Q: What is the target?

A: A DUF4325 domain-containing protein from Cyclobacteriaceae, possibly just one domain of it.

Q: Its sequence is MVKIREILSKNIAILHSDGLKVYNAIMEELAQDKRFSVSFEGITTSTTAFLNASIGKVLMNSPEAVDKMEIKNAEDSVLDKIEWVKENALNTGIRVAREDAMREYLENA

The starting antibody Fv is VH: QVQLQESGPGLVKPSETLSLTCTVSGSSRTGYAWHWVRQPPGKGLEGLGVIMYAGNAVYNSALMSRVTISKDNSKSQVSLKMSSLTAADTAVYYCARKSLNSGLDVWGQGTTVTVSS VL: DIQMTQSPSSLSASLGDRVTISCSASQGNEYRFNWYQQKPDGTVKLLIYYAKKLQSGVPSRFSGSGSGTDYTLTISSLQPEDIATYYCQQQSLGLVTFGGGTKLEIK

Predicted complex (target, then binder):
């Protein structure tokens, strides 16, 4: 299990560099060729910068991880962002249009 | 076990507003997105829109000026409103649930709406 | 806009037959691609997600394959309860787009 709160030793997951730490931990789990989970327990704030550098980067490099990696304990606002990051990473051909639409969606929230 | 139940008027007049409710039982509404899908007689399934995990909605572009989707977590309900009805809006209307890592994994039984004078 | 083309639009087959239903998409990928079954009474169920992952509770005679723009649903040995209309579907920007459906009947 990848526990983001333990990796970062803080309750916010906002920085691109924090995303790369979590990316490395996910890639270690993925190398074991088993299902595993990524827990957002204890994370109160997250950004698309962090999520793109962690979950997004994993899926861009290794799309098969979508079936092996289970996201747990994420609040609904984080799930909205993960859904966008995941779909964008798995289909780079629509990423620009989707980023603009998601930005408008989030600004109107 | 999860159950979704659509309810609404059945018969409505042209130019009026359709109001449908999907009642959710046996499932948390947090962690899920909720879709409305319709099927005109003899035709295929058409997605109308979705209310996302945090409560913001995304709509089919062909219908977005007429459709509003909302949810009320305290009542375990997801709602659809569609204004300016015509006979072309006659259909069976379904609500459906989505989690992050699957398709629309739970569907309601559907409710028939007829738009007629 | 994603354009989804299912073929055939209808199909008759005998019990025990291997049945194949095709879906072509103008764009998309397998990680957004799903299959649904709609029984004659209107009941809809998810069969396959991520193009080839079997939904819990779905019989193993159902399988999916494909990537990119071309996908197939296969029933290895047709059973009486498989009388239904089958839909392919993709998700984009939160929205769902369905194919036109394939009505499956038993001879």
């Amino acid at each position: 299990m990848v526990k983001i709160r333990e990796i970062l030793s803080k309750n916010i997951a906002i920085l691109h560099s924090d995303g790369l730490k979590v990316y490395n931990a996910i890639m270690e789990e993925l190398a074991q060729d088993k299902r595993f989970s990524v827990s957002f327990e204890g994370i109160t704030t997250s950004t698309t910068a962090f999520l793109n550098a962690s979950i997004g980067k994993v899926l861009m490099n290794s799309p098969e991880a979508v079936d092996k990696m289970e996201i747990k304990n994420a609040e609904d606002s984080v799930l909205d962002k993960i859904e966008w990051v995941k779909e964008n990473a798995l289909n780079t051909g629509i990423r620009v249009a989707r980023e603009d639409a998601m930005r408008e969606y989030l600004e109107n929230a | 076990q999860v159950q979704l139940q659509e309810s609404g008027p059945g018969l409505v007049k042209p130019s009026e507003t359709l109001s449908l409710t999907c009642t959710v039982s046996g499932s948390s509404r947090t962690g899920y997105a909720w879709h409305w899908v319709r099927q005109p007689p003899g035709k295929g399934l058409e997605g109308l829109g979705v209310i996302m995990y945090a409560g913001n909605a995304v709509y089919n572009s062909a219908l977005m000026s007429r459709v509003t989707i909302s949810k009320d977590n305290s009542k375990s309900q997801v709602s659809l409103k569609m204004s300016s009805l015509t006979a072309a809006d006659t259909a069976v209307y379904y609500c459906a649930r989505k989690s992050l890592n699957s398709g629309l994994d739970v569907w309601g039984q559907g409710t028939t709406v007829t738009v007629s004078s | 806009d994603i354009q989804m083309t299912q073929s055939p639009s209808s199909l008759s087959a005998s019990l025990g037959d291997r049945v194949t239903i095709s879906c072509s998409a103008s764009q998309g990928n397998e990680y957004r691609f799903n299959w649904y079954q709609q029984k004659p009474d209107g009941t809809v169920k998810l069969l396959i997600y991520y193009a080839k992952k079997l939904q819990s509770g779905v019989p193993s005679r159902f399988s999916g394959s494909g990537s990119g723009t071309d996908y197939t649903l296969t029933i290895s040995s047709l059973q009486p309860e498989d009388i239904a209309t089958y839909y392919c579907q993709q998700q984009s920007l939160g929205l769902v787009t369905f194919g036109g459906g394939t009505k499956l009947e038993i001879k």

Where is the site?

A: Mainly on the target's helical stretches P63–D67 and D76–I94 and the strand M69–I71. Residues labelled heavy or light are the antibody's, numbered sequentially along each chain. All structures and binding effects here are computed rather than measured, and may be mistaken.

Q: Light R32 and L93 graze the target's N91 and E87, respectively. Would skipping light R32K + L93F mean missing a better binder?

A: No, predicted binding is about the same. K32 forms a salt bridge with target E87 and a hydrogen bond to N91, and F93 lies against W84, E87 and N88, without evident benefit.

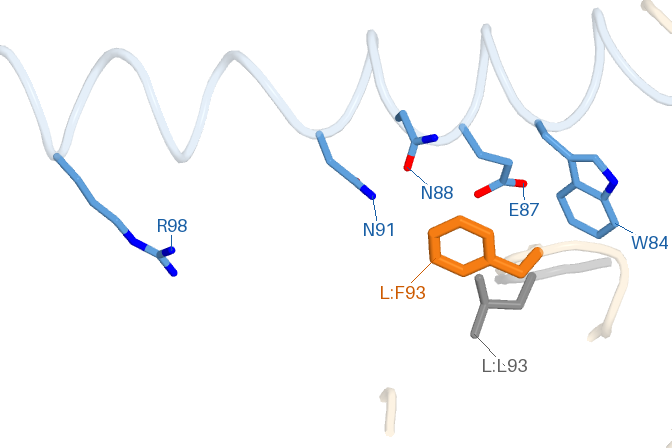
Light L93F near target W84, E87 and N88, with the old side chain gray, the new orange and target residues blue. The close-ups each come from a single predicted structure, whose polar contacts are dashed; a bond that most other predictions lack is treated as absent in the text.

Q: Heavy N56 brushes target D80, and light G94 brushes E87. Is binding preserved, improved or reduced by heavy N56S + light G94F?

A: Preserved, in the prediction. S56 reaches target Y105 and F94 meets E83 and W84, so these positions seem to tolerate change.

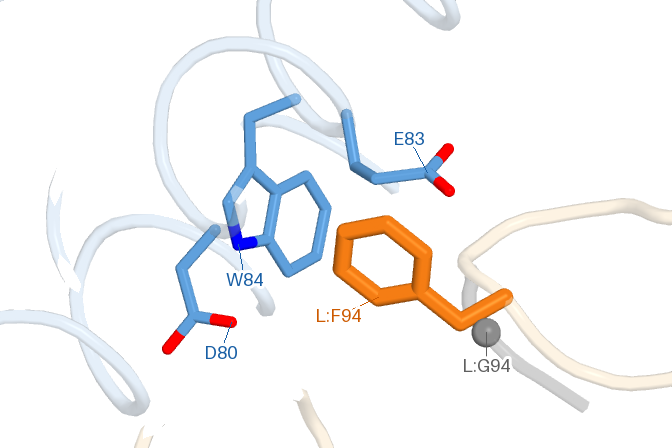
Light G94F near target D80, E83 and W84.

Q: Light N29 hydrogen-bonds to the backbone of target L90, light Y31 rests on P63, V66 and L90, and light L93 grazes E87. Evaluate light N29I + Y31W + L93Y.

A: No discernible effect on predicted affinity. I29 loses contact and W31 gives up target P63, while Y93 meets W84 and hydrogen-bonds with E87 and N88. Gains may offset losses.

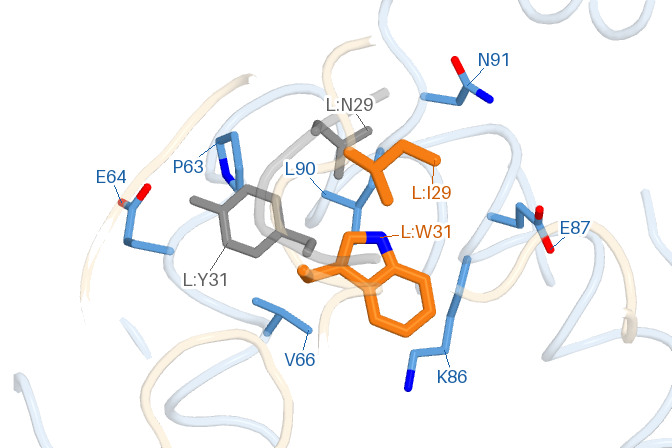
Light Y31W + N29I near target P63, V66 and L90.

Q: Heavy N56 skims target D80. Heavy L100 sits against I71, I82 and E83, its backbone hydrogen-bonded to K86. Does heavy N56T + L100F cost us anything?

A: Yes, predicted binding falls. T56 reaches target Y105; F100 adds L79 but loses the backbone bond. The ring may fit this largely hydrophobic patch poorly, though neither replacement is isolated.

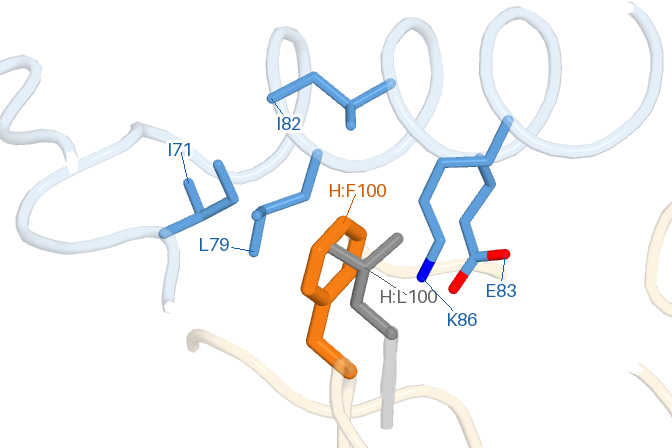
Heavy L100F near target I71, L79, I82 and K86.

Q: Heavy A54 touches target D76 and S77, with a backbone hydrogen bond to D80. Light Y50 covers V66 and D67. Where does heavy A54R + light Y50D stand against the reference, our best design so far?

A: Far behind in the prediction, with a shifted pose. R54 pairs with target D80 but approaches the positive K81, and D50 loses contact. Charge repulsion, including between D50 and target D67, may contribute.

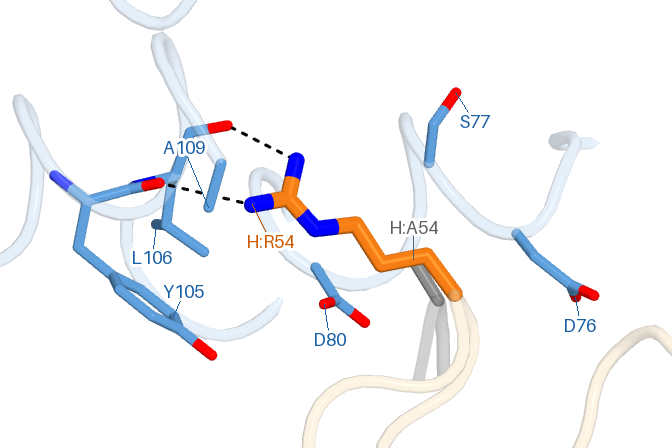
Heavy A54R near target D76, S77 and D80.

Q: Heavy N56 grazes target D80; heavy A57 and light E30 make no lasting contact. Would skipping heavy N56S + A57T + light E30K forfeit a better binder?

A: No, expected binding is about equal. Contacts hardly change, probably because these residues lie at or beyond the interface's edge.

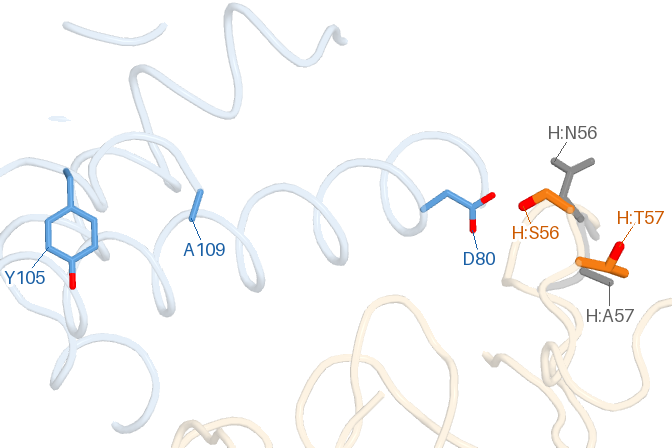
Heavy N56S + A57T near target D80, Y105 and A109.

Q: Heavy L100 contacts target I71, I82, E83 and K86, while light L93 skims E87. Is binding preserved, improved or reduced by heavy L100I + light L93R?

A: Improved, as predicted, and this becomes the reference. I100 adds target L79 and keeps the backbone bond to K86. R93 hydrogen-bonds to N88 and, through its backbone, E87. Heavy N101 now rests on I71, although light K53 loses its salt bridge with D67. Isoleucine's branched shape may suit the patch, but either replacement could be responsible.

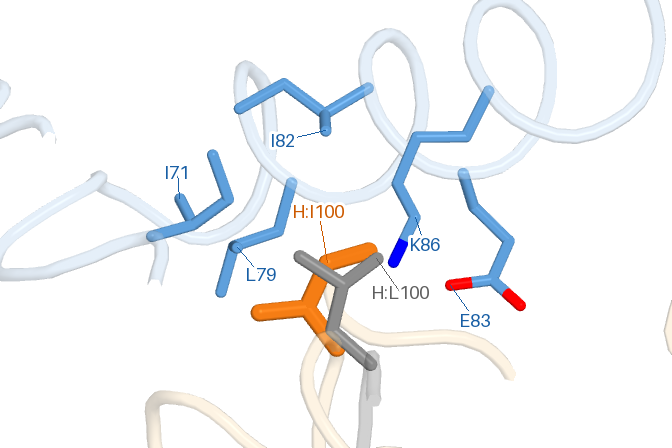
Heavy L100I near target I71, L79, I82 and K86.

Q: Heavy N101 touches target E70 and hydrogen-bonds to I71's backbone. Light R93 bonds with E87 and N88. Evaluate heavy N101W + light R93L.

A: Predicted affinity decreases. W101 reaches target L59, V66 and M69, but heavy I100 loses I71 and L79, and L93 lacks the N88 bond. The bulky tryptophan may unseat its neighbour.

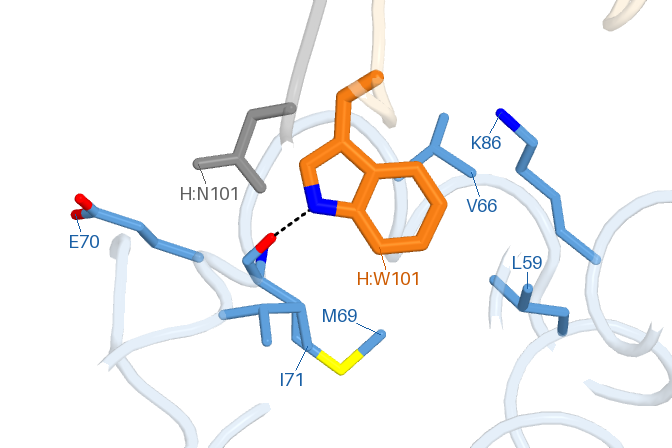
Heavy N101W near target L59, V66, M69 and I71.

Q: Heavy Y53 lies across target D76, L79, D80 and E83, hydrogen-bonding to the last two. Heavy K98 forms a salt bridge with E83, and light S92 brushes E87. Does heavy Y53M + K98Y + light S92R cost anything?

A: Yes, a great deal of predicted binding. No reliable pose emerges. Removing both the hydroxyl and the positive charge that engage target E83 is a plausible cause.

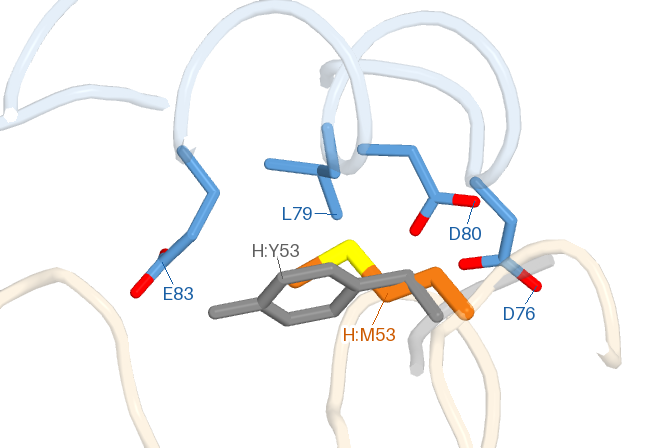
Heavy Y53M laid onto the reference pose, near target D76, L79, D80 and E83.

Q: Heavy Y32 grazes target D76. Light N29 now bonds to N91 and touches I94, and light R93 bonds with E87 and N88. Where does heavy Y32F + light N29D + R93Q stand?

A: Far behind the reference in predicted binding, with no dependable pose to explain why. Shifting charge toward negative may be unfavorable against this acidic surface.

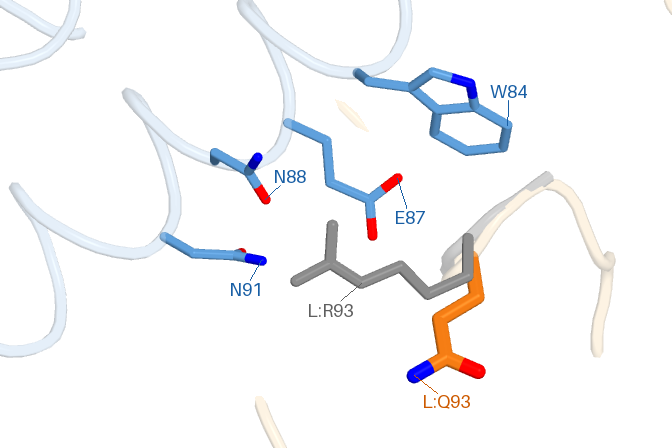
Light R93Q laid onto the reference pose, near target W84, E87 and N88.

Q: Heavy Y53 spans target D76, L79, D80 and E83; light Y31 covers P63, E64, V66 and L90. Would skipping heavy Y53K + light Y31S forfeit a better binder?

A: No, predicted binding drops sharply, and the pose is uncertain. Both broad rings are gone, and lysine's charge apparently cannot compensate.

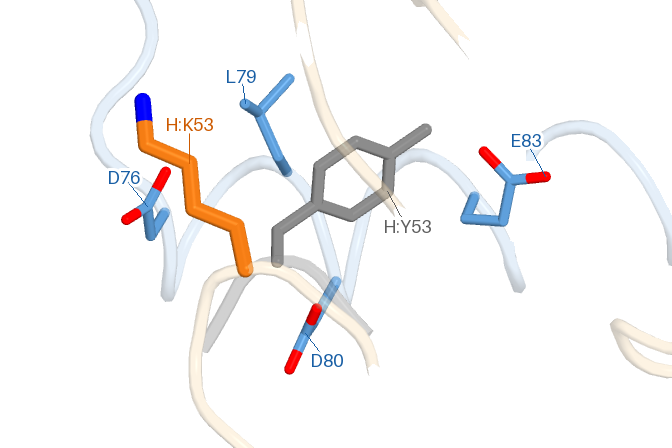
Heavy Y53K laid onto the reference pose, near target D76, L79, D80 and E83.

Q: Heavy Y53 bonds to target D80 and E83, light N29 to N91, and light K53 to D67's backbone, near R35. Is binding preserved, improved or reduced by heavy Y53H + light N29M + K53H?

A: Greatly reduced, in the prediction. Heavy H53 keeps target D80 but loses E83, perhaps being too short. Light M29 only touches N91, light H53 bonds to D67, and heavy I100 and N101 lose their packing against I71.

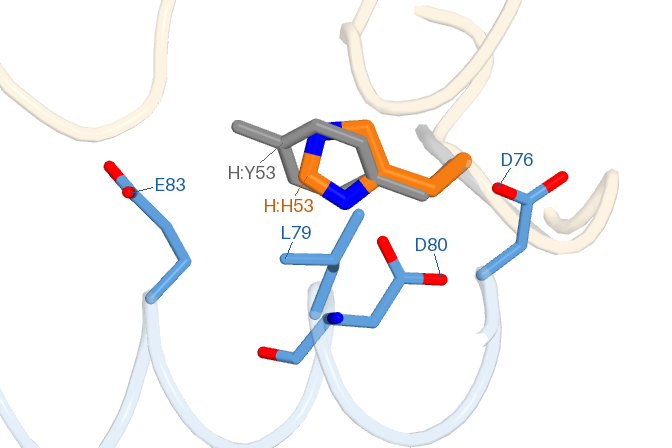
Heavy Y53H near target D76, L79, D80 and E83.

Q: Heavy N101 engages target E70 and I71; light Y31 covers P63, E64, V66 and L90. Evaluate heavy N101T + light Y31V.

A: Predicted affinity decreases steeply. T101 loses contact, V31 keeps only target V66 and L90, and heavy I100 leaves I71. Both new side chains may lack the necessary reach.

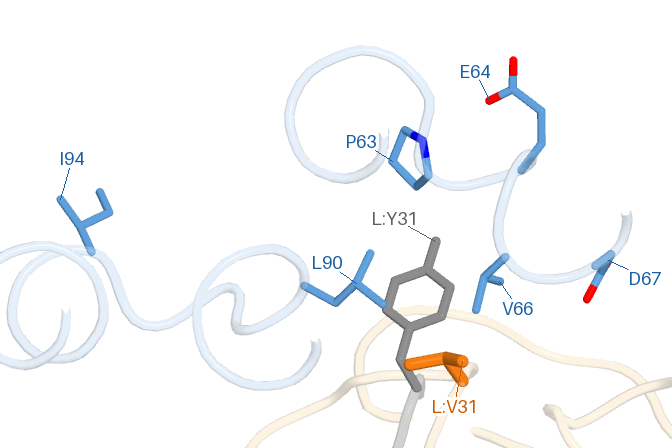
Light Y31V near target P63, E64, V66 and L90.

Q: Light Y31 covers that same patch, and light G94 skims target W84 and E87. Does light Y31F + G94N cost anything?

A: No, predicted binding holds, and the reference stays. F31 keeps the tyrosine's contacts, suggesting that the ring matters more than the hydroxyl. N94 remains peripheral.

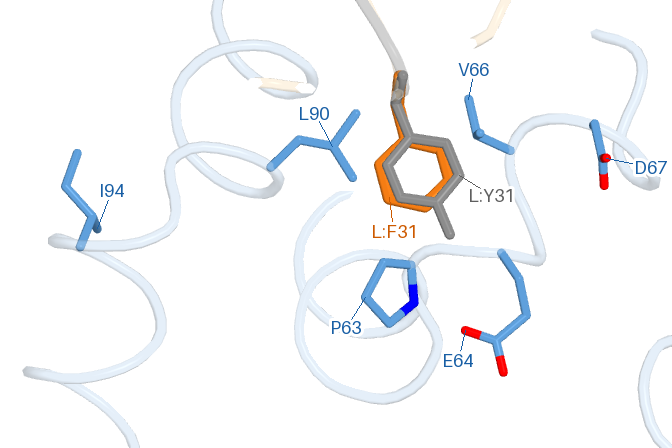
Light Y31F near target P63, E64, V66 and L90.

Q: Heavy T30 brushes target D76, heavy V58 makes no lasting contact, and light R32 now forms a salt bridge with E87. Where does heavy T30S + V58Y + light R32F stand?

A: Ahead in predicted binding, making it the new reference. S30 still brushes target D76, Y58 meets W84, and F32 lies against E87 and L90. Added aromatic packing may outweigh the lost salt bridge, though no replacement is isolated.

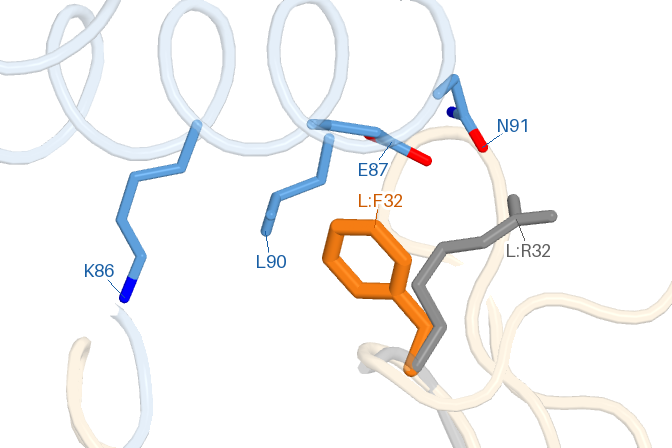
Light R32F near target K86, E87, L90 and N91.

Q: Which design is best overall?

A: That one, which carries heavy T30S + V58Y + L100I + light R32F + L93R and is predicted to bind better than the start: VH: QVQLQESGPGLVKPSETLSLTCTVSGSSRSGYAWHWVRQPPGKGLEGLGVIMYAGNAYYNSALMSRVTISKDNSKSQVSLKMSSLTAADTAVYYCARKSINSGLDVWGQGTTVTVSS VL: DIQMTQSPSSLSASLGDRVTISCSASQGNEYFFNWYQQKPDGTVKLLIYYAKKLQSGVPSRFSGSGSGTDYTLTISSLQPEDIATYYCQQQSRGLVTFGGGTKLEIK

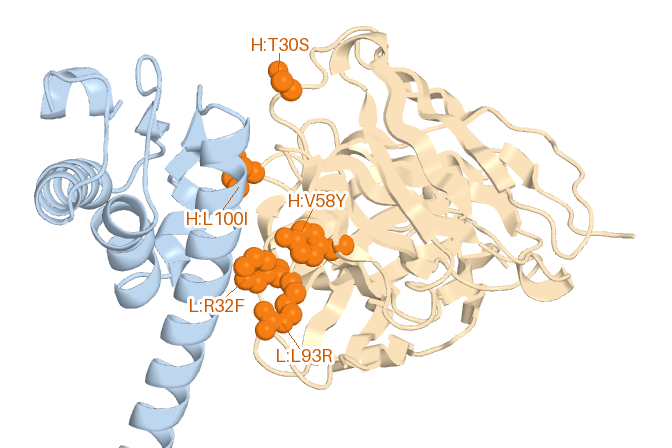
The final complex, target pale blue and binder pale orange, with side chains differing from the start as orange spheres.

Q: What does this target want from a binder?

A: The predictions favor heavy Y53 and K98 engaging target E83, with small heavy A54 beside D80. They favor heavy I100 against I71, L79 and I82, and heavy N101 bonding to I71's backbone. Aromatic rings suit light 31 and 50 around V66, light 32 by L90, and heavy 58 by W84. Light R93 fits beside E87 and N88.

They disfavor designs that replace heavy Y53, put large rings at heavy 100 or 101, shrink light 31 to serine or valine, or add aspartate at light 29 or 50. Because replacements come in groups, each of these preferences remains an inference.